# Nanobody substitutions against a NUDIX domain

The target is a NUDIX domain-containing protein from Propionibacteriales, possibly one domain of a longer chain.

Target sequence: MTNPKERAVAITIDDGQLLVILRRKDGRSYAVLPGGGIEPGESPREAVVRELREETHLEGHIERELWTIRHQDRRAHYFLVSVERSRLVLGDPEASSQSSSNVYQPTWVDTARVDDINLQPEELRSRLRELL

Starting nanobody (VHH): QVQLQESGGGLVQAGGSLRLSCAASGSIFRSYFTDWDRQAPGKQRELVATIFGSGRTDYADSVKGRFTISRDNAKNTVYLQMNSLKPEDTAVYYCNAVLTLRGTRATLYWGQGTQVTVSS

Computed backbone of the complex, before any changes:
């Protein structure tokens, strides 16, 4: 169940900050956006909301589909997503590091600093800069 | 607003030592981790060391055995002790931290950087 030719990815911006997942894995430090593979019978819109909830514990509301980025034999559908509780600090991402060799940390990052977090995939960066 | 301020950089000869400090201002409710990164001119930013809220530490292979990251919770300060410095360690060193203040969400903050120059 791990060949996700179709992925859904959330761009969640609130109060000048972008929601990311900071990763440290096998000596690498990078960031990704919340998201993941689309399950059988699931629309891309359903997938992005589910992945956001699973990874960050936030309930997202899709504002619009932005674009699709192709990576060889894979497609990623990008959605602009809002969250209800971020202004009231009720939707604070509380996921903590789970293991000493594999860090998975939901975090809000100032949009002015997105070039400083090694955001992956690299093809996303230019499109994201135009949006920001 | 949290501000992270690095200090302790400077010029040192190869084989020497420096201790960097990263002092956090503000009423910190929880610290998830603090990193030291570095960036040499024309190169990409590189993670050097991490200290987690649990006290666990991780290091880049290039600095293991030479650098030690530590934390003084009473001073809200994270340190990077750098021993056996090499010219390849020359860079601007940045601290960054994931933390919360009262009534805020987990957020990544950065310092302004401190220059370390290691002469041969």
């Amino acid at each position: 169940m791990t060949n996700p030719k179709e992925r859904a990815v959330a761009i969640t911006i609130d109060d000048g900050q972008l929601l990311v997942i900071l990763r440290r894995k096998d000596g690498r430090s990078y960031a990704v956006l919340p998201g993941g593979g689309i399950e059988p019978g699931e629309s891309p819109r359903e997938a992005v909301v589910r992945e956001l909830r699973e990874e960050t514990h936030l309930e997202g509301h899709i504002e619009r589909e932005l674009w699709t980025i192709r990576h060889q034999d894979r497609r990623a559908h990008y959605f602009l997503v809002s969250v209800e509780r971020s202004r009231l600090v009720l939707g604070d991402p509380e996921a903590s590091s789970q293991s000493s060799s594999n860090v998975y940390q939901p975090t809000w990052v100032d949009t002015a600093r997105v070039d400083d977090i090694n955001l992956q995939p690299e093809e996303l960066r230019s499109r994201l800069r135009e949006l920001l | 607003q949290v501000q992270l301020q690095e200090s302790g950089g400077g010029l040192v000869q190869a084989g020497g030592s420096l201790r960097l400090s990263c002092a956090a201002s503000g009423s910190i409710f929880r610290s998830y981790f603090t990193d030291w990164d570095r960036q040499a001119p024309g190169k990409q930013r590189e993670l050097v060391a991490t200290i987690f809220g649990s006290g666990r530490t991780d290091y880049a292979d290039s600095v293991k055995g030479r650098f030690t990251i530590s934390r003084d919770n009473a001073k809200n300060t994270v340190y990077l002790q750098m021993n056996s410095l090499k010219p390849e360690d020359t860079a601007v060193y940045y601290c960054n931290a994931v933390l919360t203040l009262r009534g805020t969400r987990a957020t990544l903050y950065w310092g302004q950087g401190t220059q370390v120059t290691v002469s041969s």

The site includes the target's strand residues L22, R24 and Q105 to V109, along with neighboring loops. Numbering is sequential along each chain rather than following an antibody scheme. Every structure and binding outcome here is computed, not measured. Each trial changes the parent sequence, meaning the best design so far.

## S54N

The binder's S54, in CDR2, has no steady contact with the target. Which way does predicted affinity move with S54N?

It moves upward. N54 has no steady contact either, so the contacts do not explain the gain. S54N joins the parent sequence.

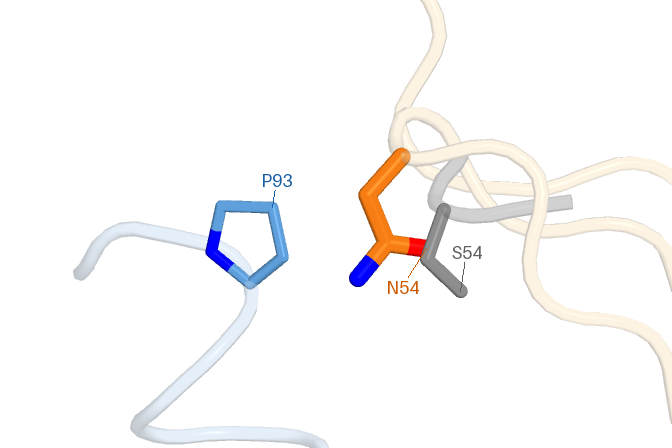
S54N near target P93, with the old side chain gray, the new one orange and target residues blue. Throughout, dashed lines are the polar contacts of just the one model drawn; the discussion ignores those that don't recur across predictions.

## A106P

In CDR3, binder A106 rests against target L90, and its backbone hydrogen-bonds to target T107 and W108. Is A106P predicted to bind less well than the parent sequence?

No, it is predicted to bind better, and it is carried forward. P106 shows only the backbone bond to W108. Proline restricts the backbone, so it may hold CDR3 in a shape suited to pairing with the target's strand.

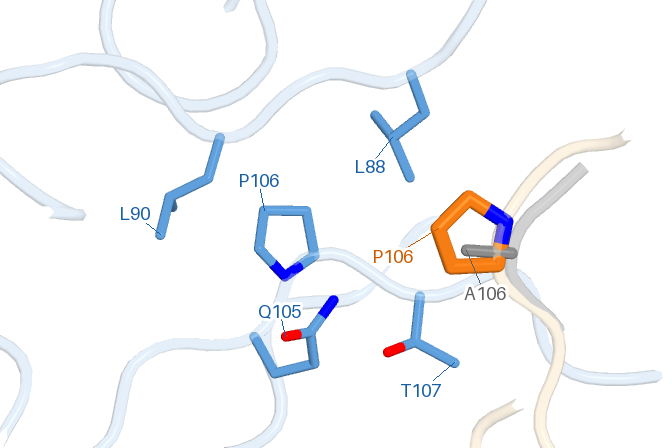
A106P with target L88, L90 and Q105 to T107.

## R105E

Binder R105, in CDR3, forms a salt bridge with target D14, hydrogen-bonds to the D14 backbone and Q17, and lies against W108. Does R105E retain less predicted affinity?

No, it retains about the same, and the parent sequence stands. E105 keeps the W108 contact and bridges to target R85 instead, while binder F33 gains contact with target V103. With both an acid and a base within reach, one salt bridge apparently replaces the other.

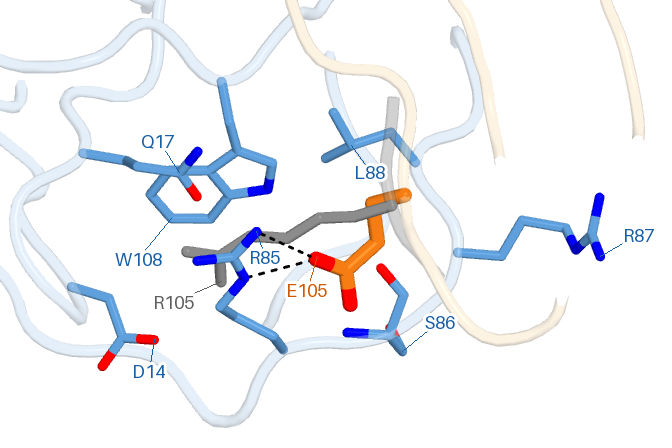
R105E with target D14, Q17, R85 and W108.

## T107S

Binder T107, in CDR3, only grazes the target's Q17, T107 and W108. Can T107S be regarded as beneficial for predicted binding?

No, it is detrimental in the model. S107 grazes the same residues, so contacts do not account for the loss. Threonine's branched side chain favors an extended backbone, which may support the strand pairing on either side.

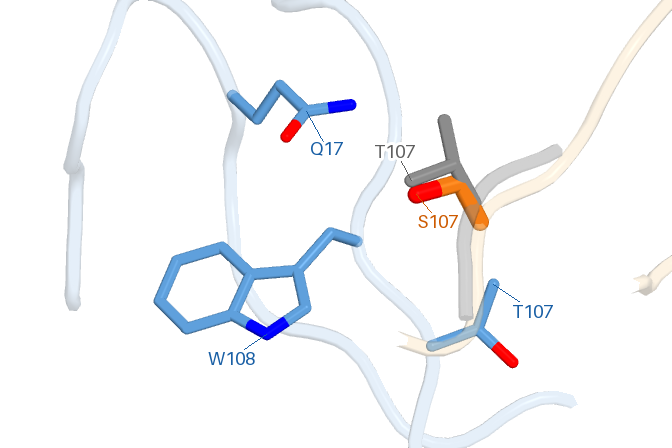
T107S with target Q17, T107 and W108.

## D58T

Binder D58, in CDR2, just brushes target S100. After D58T, does predicted binding go down?

No, it stays about level, and D58 remains. T58 has no steady target contact, which suggests that neither the charge nor the faint contact contributes much here.

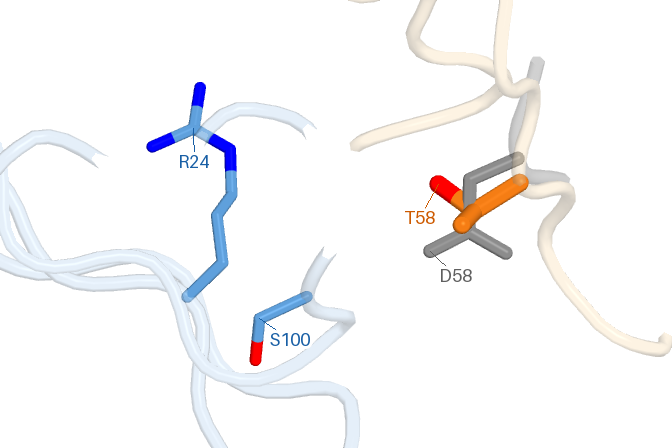
D58T with target R24 and S100.

## D58F

The same binder aspartate, at the fringe of target S100, now becomes a large aromatic residue. In which direction does D58F move predicted affinity?

It stays about where it is, as does the parent sequence. F58 does settle against S100, but a small polar residue probably offers the ring little hydrophobic surface to bury.

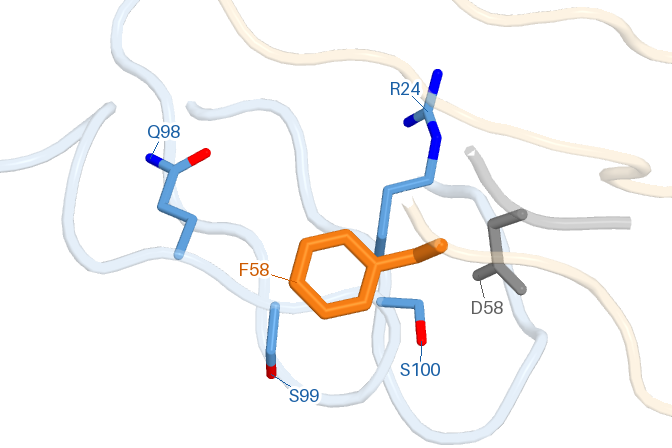
D58F with target R24 and Q98 to S100.

## L108Q

Binder L108, in CDR3, nestles against target L22 and V109 and shares a backbone hydrogen bond with target W108. Is L108Q expected to bind less well?

Yes, far less well in the prediction. The model cannot place the variant reliably, so its contacts are unknown. A polar amide is probably a poor match for this hydrophobic patch.

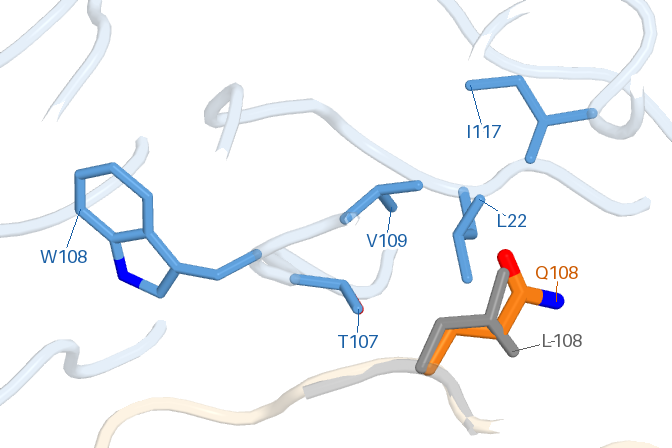
L108Q laid onto the parent's pose, with target L22, W108, V109 and I117.

## L108V

Valine is hydrophobic like binder L108, which touches target L22 and V109, but it is shorter. Does L108V retain less predicted affinity?

Yes, it retains less, though the drop is milder than with glutamine. V108 keeps the backbone bond to target W108 and the V109 contact but no longer reaches L22. Length seems to matter as well as hydrophobicity.

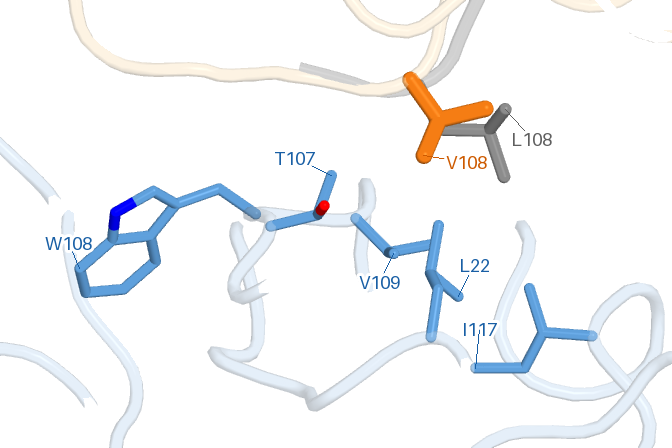
L108V with target L22, W108, V109 and I117.

## T107H

Binder T107, in light contact with target Q17, T107 and W108, becomes a polar ring. Is T107H beneficial for modelled binding?

No, it is detrimental. H107 hydrogen-bonds to target Q17 and presses against both Q17 and W108. These added contacts may not make up for the lost backbone preference of threonine.

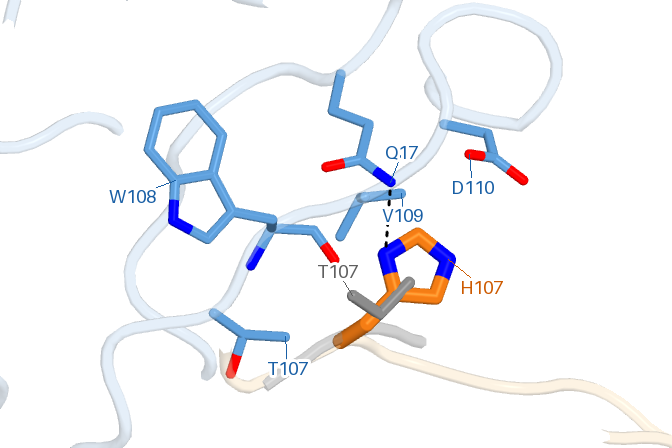
T107H with target Q17 and T107 to D110.

## T107A

Alanine removes both the hydroxyl and the branch from binder T107, which skims the target's strand and Q17. Does predicted binding fall after T107A?

Yes, it falls. A107 sits against target W108, so the contacts offer no clear cause. Alanine's weak preference for strands is a plausible one.

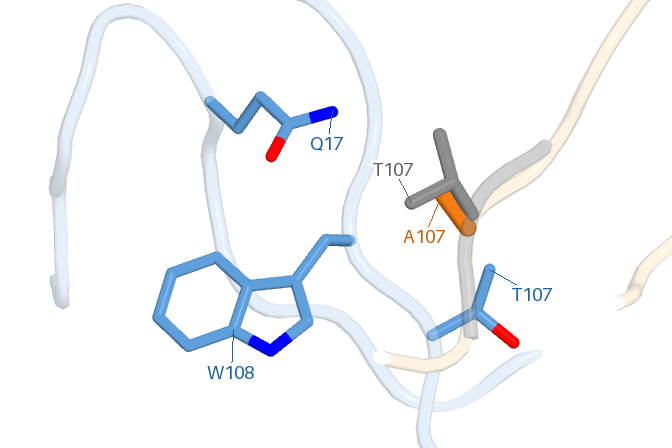
T107A with target Q17, T107 and W108.

## R105T

Binder R105, which engages target D14, Q17 and W108, becomes short and neutral. Where does predicted affinity go with R105T?

It goes downward. T105 hydrogen-bonds to target R85 and W108 and touches L90, but forms no salt bridge. Since arginine and glutamate fare alike, the position seems to favor a longer side chain that can reach an opposite charge.

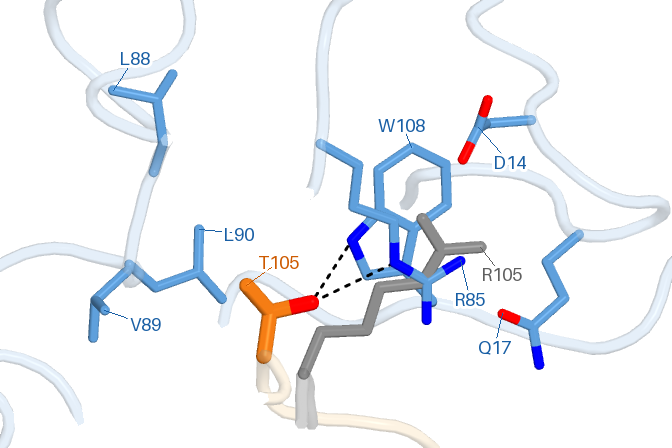
R105T with target D14, Q17, R85, L90 and W108.

## L108P

Binder L108 meets target L22 and V109 with its side chain and W108 with its backbone. Is L108P predicted to bind less well than the parent sequence?

Yes, far less well, and no dependable model of the complex emerges. Proline lacks leucine's reach and has no backbone NH, so it probably disrupts both the packing and the strand pairing.

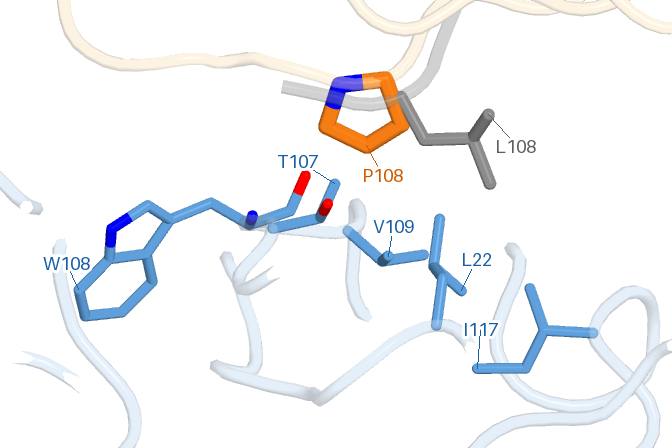
L108P laid onto the parent's pose, with target L22, W108, V109 and I117.

## T107N

Asparagine puts an amide in place of binder T107, with its glancing contacts to target Q17, T107 and W108. Does T107N keep less of the predicted affinity?

Yes, it keeps less, although N107 hydrogen-bonds to target Q17. Like serine, histidine and alanine, asparagine lacks threonine's branch next to the backbone, which supports the idea that local shape matters most here.

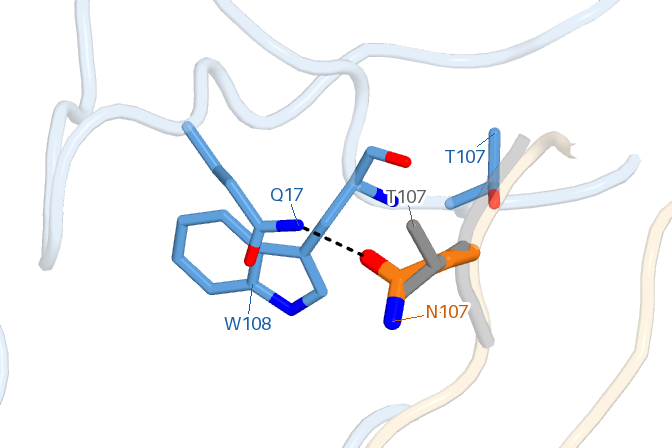
T107N with target Q17, T107 and W108.

## T50V

Binder T50, in CDR2, makes only faint contact with target R24. Does T50V count as beneficial for predicted binding?

Yes, it is beneficial, and it enters the parent sequence. V50 has no steady target contact in this model, but binder L47 now meets target G27. Exchanging a hydroxyl for a methyl may improve packing on this face of the nanobody, an indirect effect.

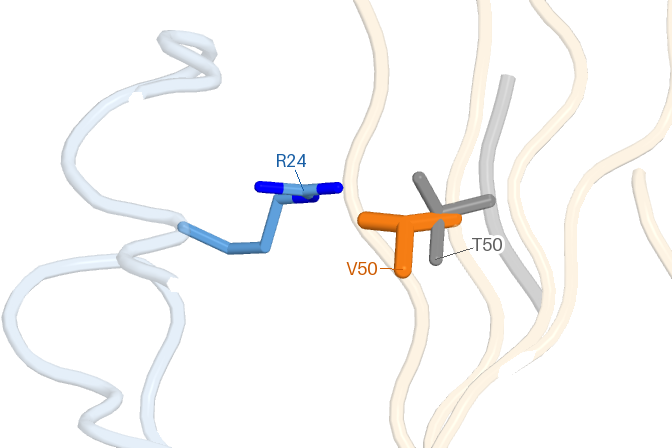
T50V with target R24.

## R56S

In the current parent sequence, binder R56 in CDR2 leans on target S99. After R56S, does computed binding drop?

No, it stays roughly level, and R56 is kept. S56 has no steady contact, while binder D58 gains a hydrogen bond to the backbone of target D26 and comes close to its like charge. These changes may offset one another, or may all be minor.

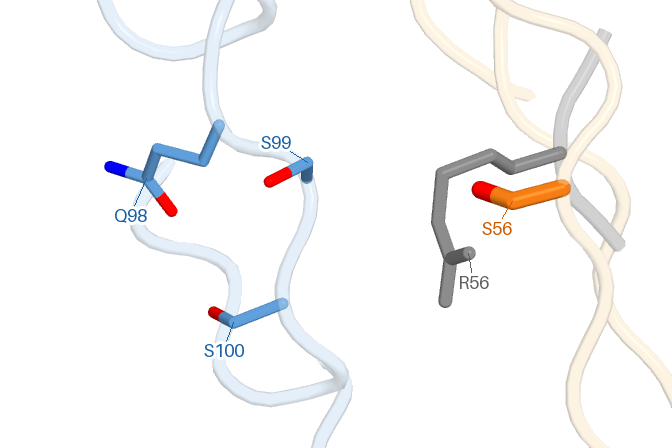
R56S with target Q98 to S100.

## F33S

Binder F33, in CDR1, lies against target L22, R24 and Q105. Which way does F33S shift predicted affinity?

It shifts upward, and the substitution is carried forward. S33 hydrogen-bonds to target R24. Elsewhere, binder R30 gains a salt bridge with target E94, binder D58 bonds to the backbone of target D26, and binder R105 meets target L88. The small hydroxyl probably suits R24 better than the ring does and may let neighboring loops settle.

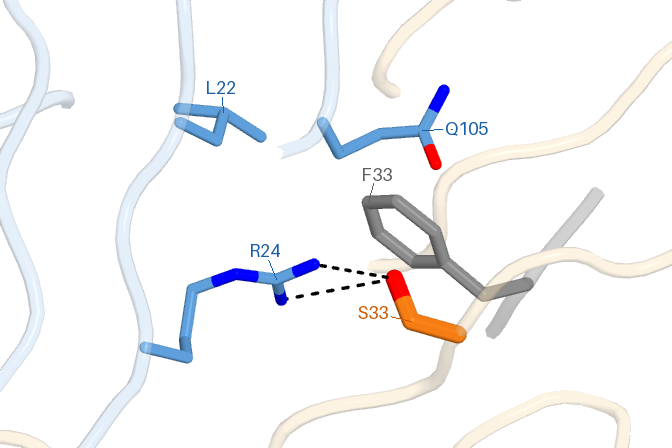
F33S with target L22, R24 and Q105.

## G103S

Binder G103, in CDR3, only brushes target V89. Is G103S modelled to bind less well?

No, it is predicted to bind about as well, and the parent sequence is unchanged. S103 has no steady target contact. Binder R30 loses its bridge to target E94 and binder R105 its contact with target L88, which suggests that neither is essential.

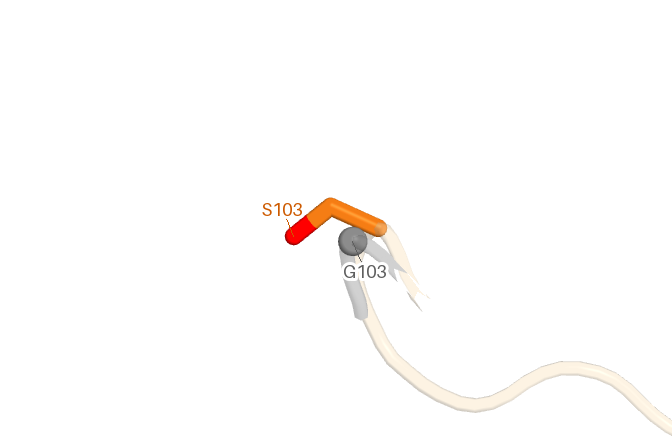
G103S, with no target residue close enough to be drawn.

## F52N

Binder F52, in CDR2, rests against target R24, N102 and V103. Does F52N retain less predicted affinity?

Yes, it retains far less. N52 only grazes V103. Binder R30 and D58 lose their bonds to target E94 and D26, and binder R45 is no longer near the like charge of target R113. The aromatic ring probably anchors this side of the interface.

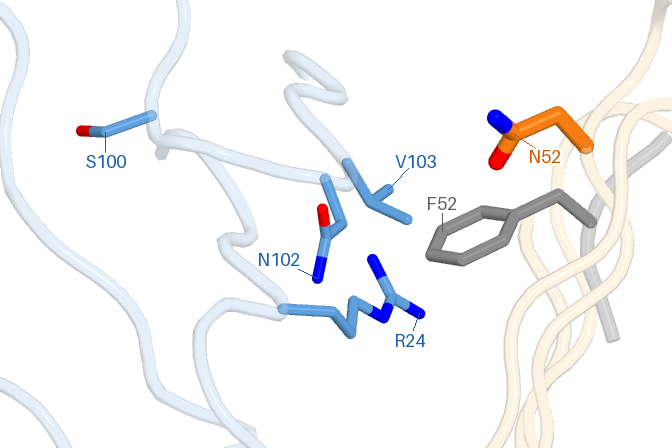
F52N with target R24, S100, N102 and V103.

## What this target wants from a binder

The best design combines F33S, T50V, S54N and A106P. It is predicted to bind far better than the starting nanobody, with a confidently modelled interface.

Final sequence: QVQLQESGGGLVQAGGSLRLSCAASGSIFRSYSTDWDRQAPGKQRELVAVIFGNGRTDYADSVKGRFTISRDNAKNTVYLQMNSLKPEDTAVYYCNAVLTLRGTRPTLYWGQGTQVTVSS

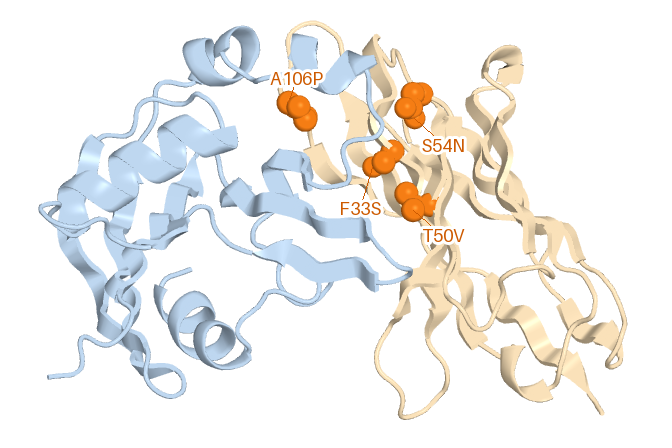
The final complex, with the target pale blue, the binder pale orange and the side chains that differ from the start as orange spheres.

The predictions favor a CDR3 that pairs with the target's strand at W108. In the binder, that means proline at 106, threonine at 107 and a hydrophobic side chain at 108 long enough to reach target L22, as leucine is. Binder position 105 does best with a long charged residue, either arginine facing target D14 or glutamate facing target R85.

Around target R24, they favor the binder's aromatic F52, small polar S33 and nonpolar V50, which touches R24 in the final model. Binder D35 also bridges to R24, and binder W110 covers target V109, R113, D116 and I117, though no trial tests either. Binder N54 is favored for unclear reasons, while positions 56, 58 and 103 tolerate the substitutions tried.

The predictions argue most strongly against glutamine or proline at binder position 108 and asparagine at 52. They also disfavor shortening L108, putting threonine at 105, and replacing the binder's T107, even where the replacement adds a hydrogen bond.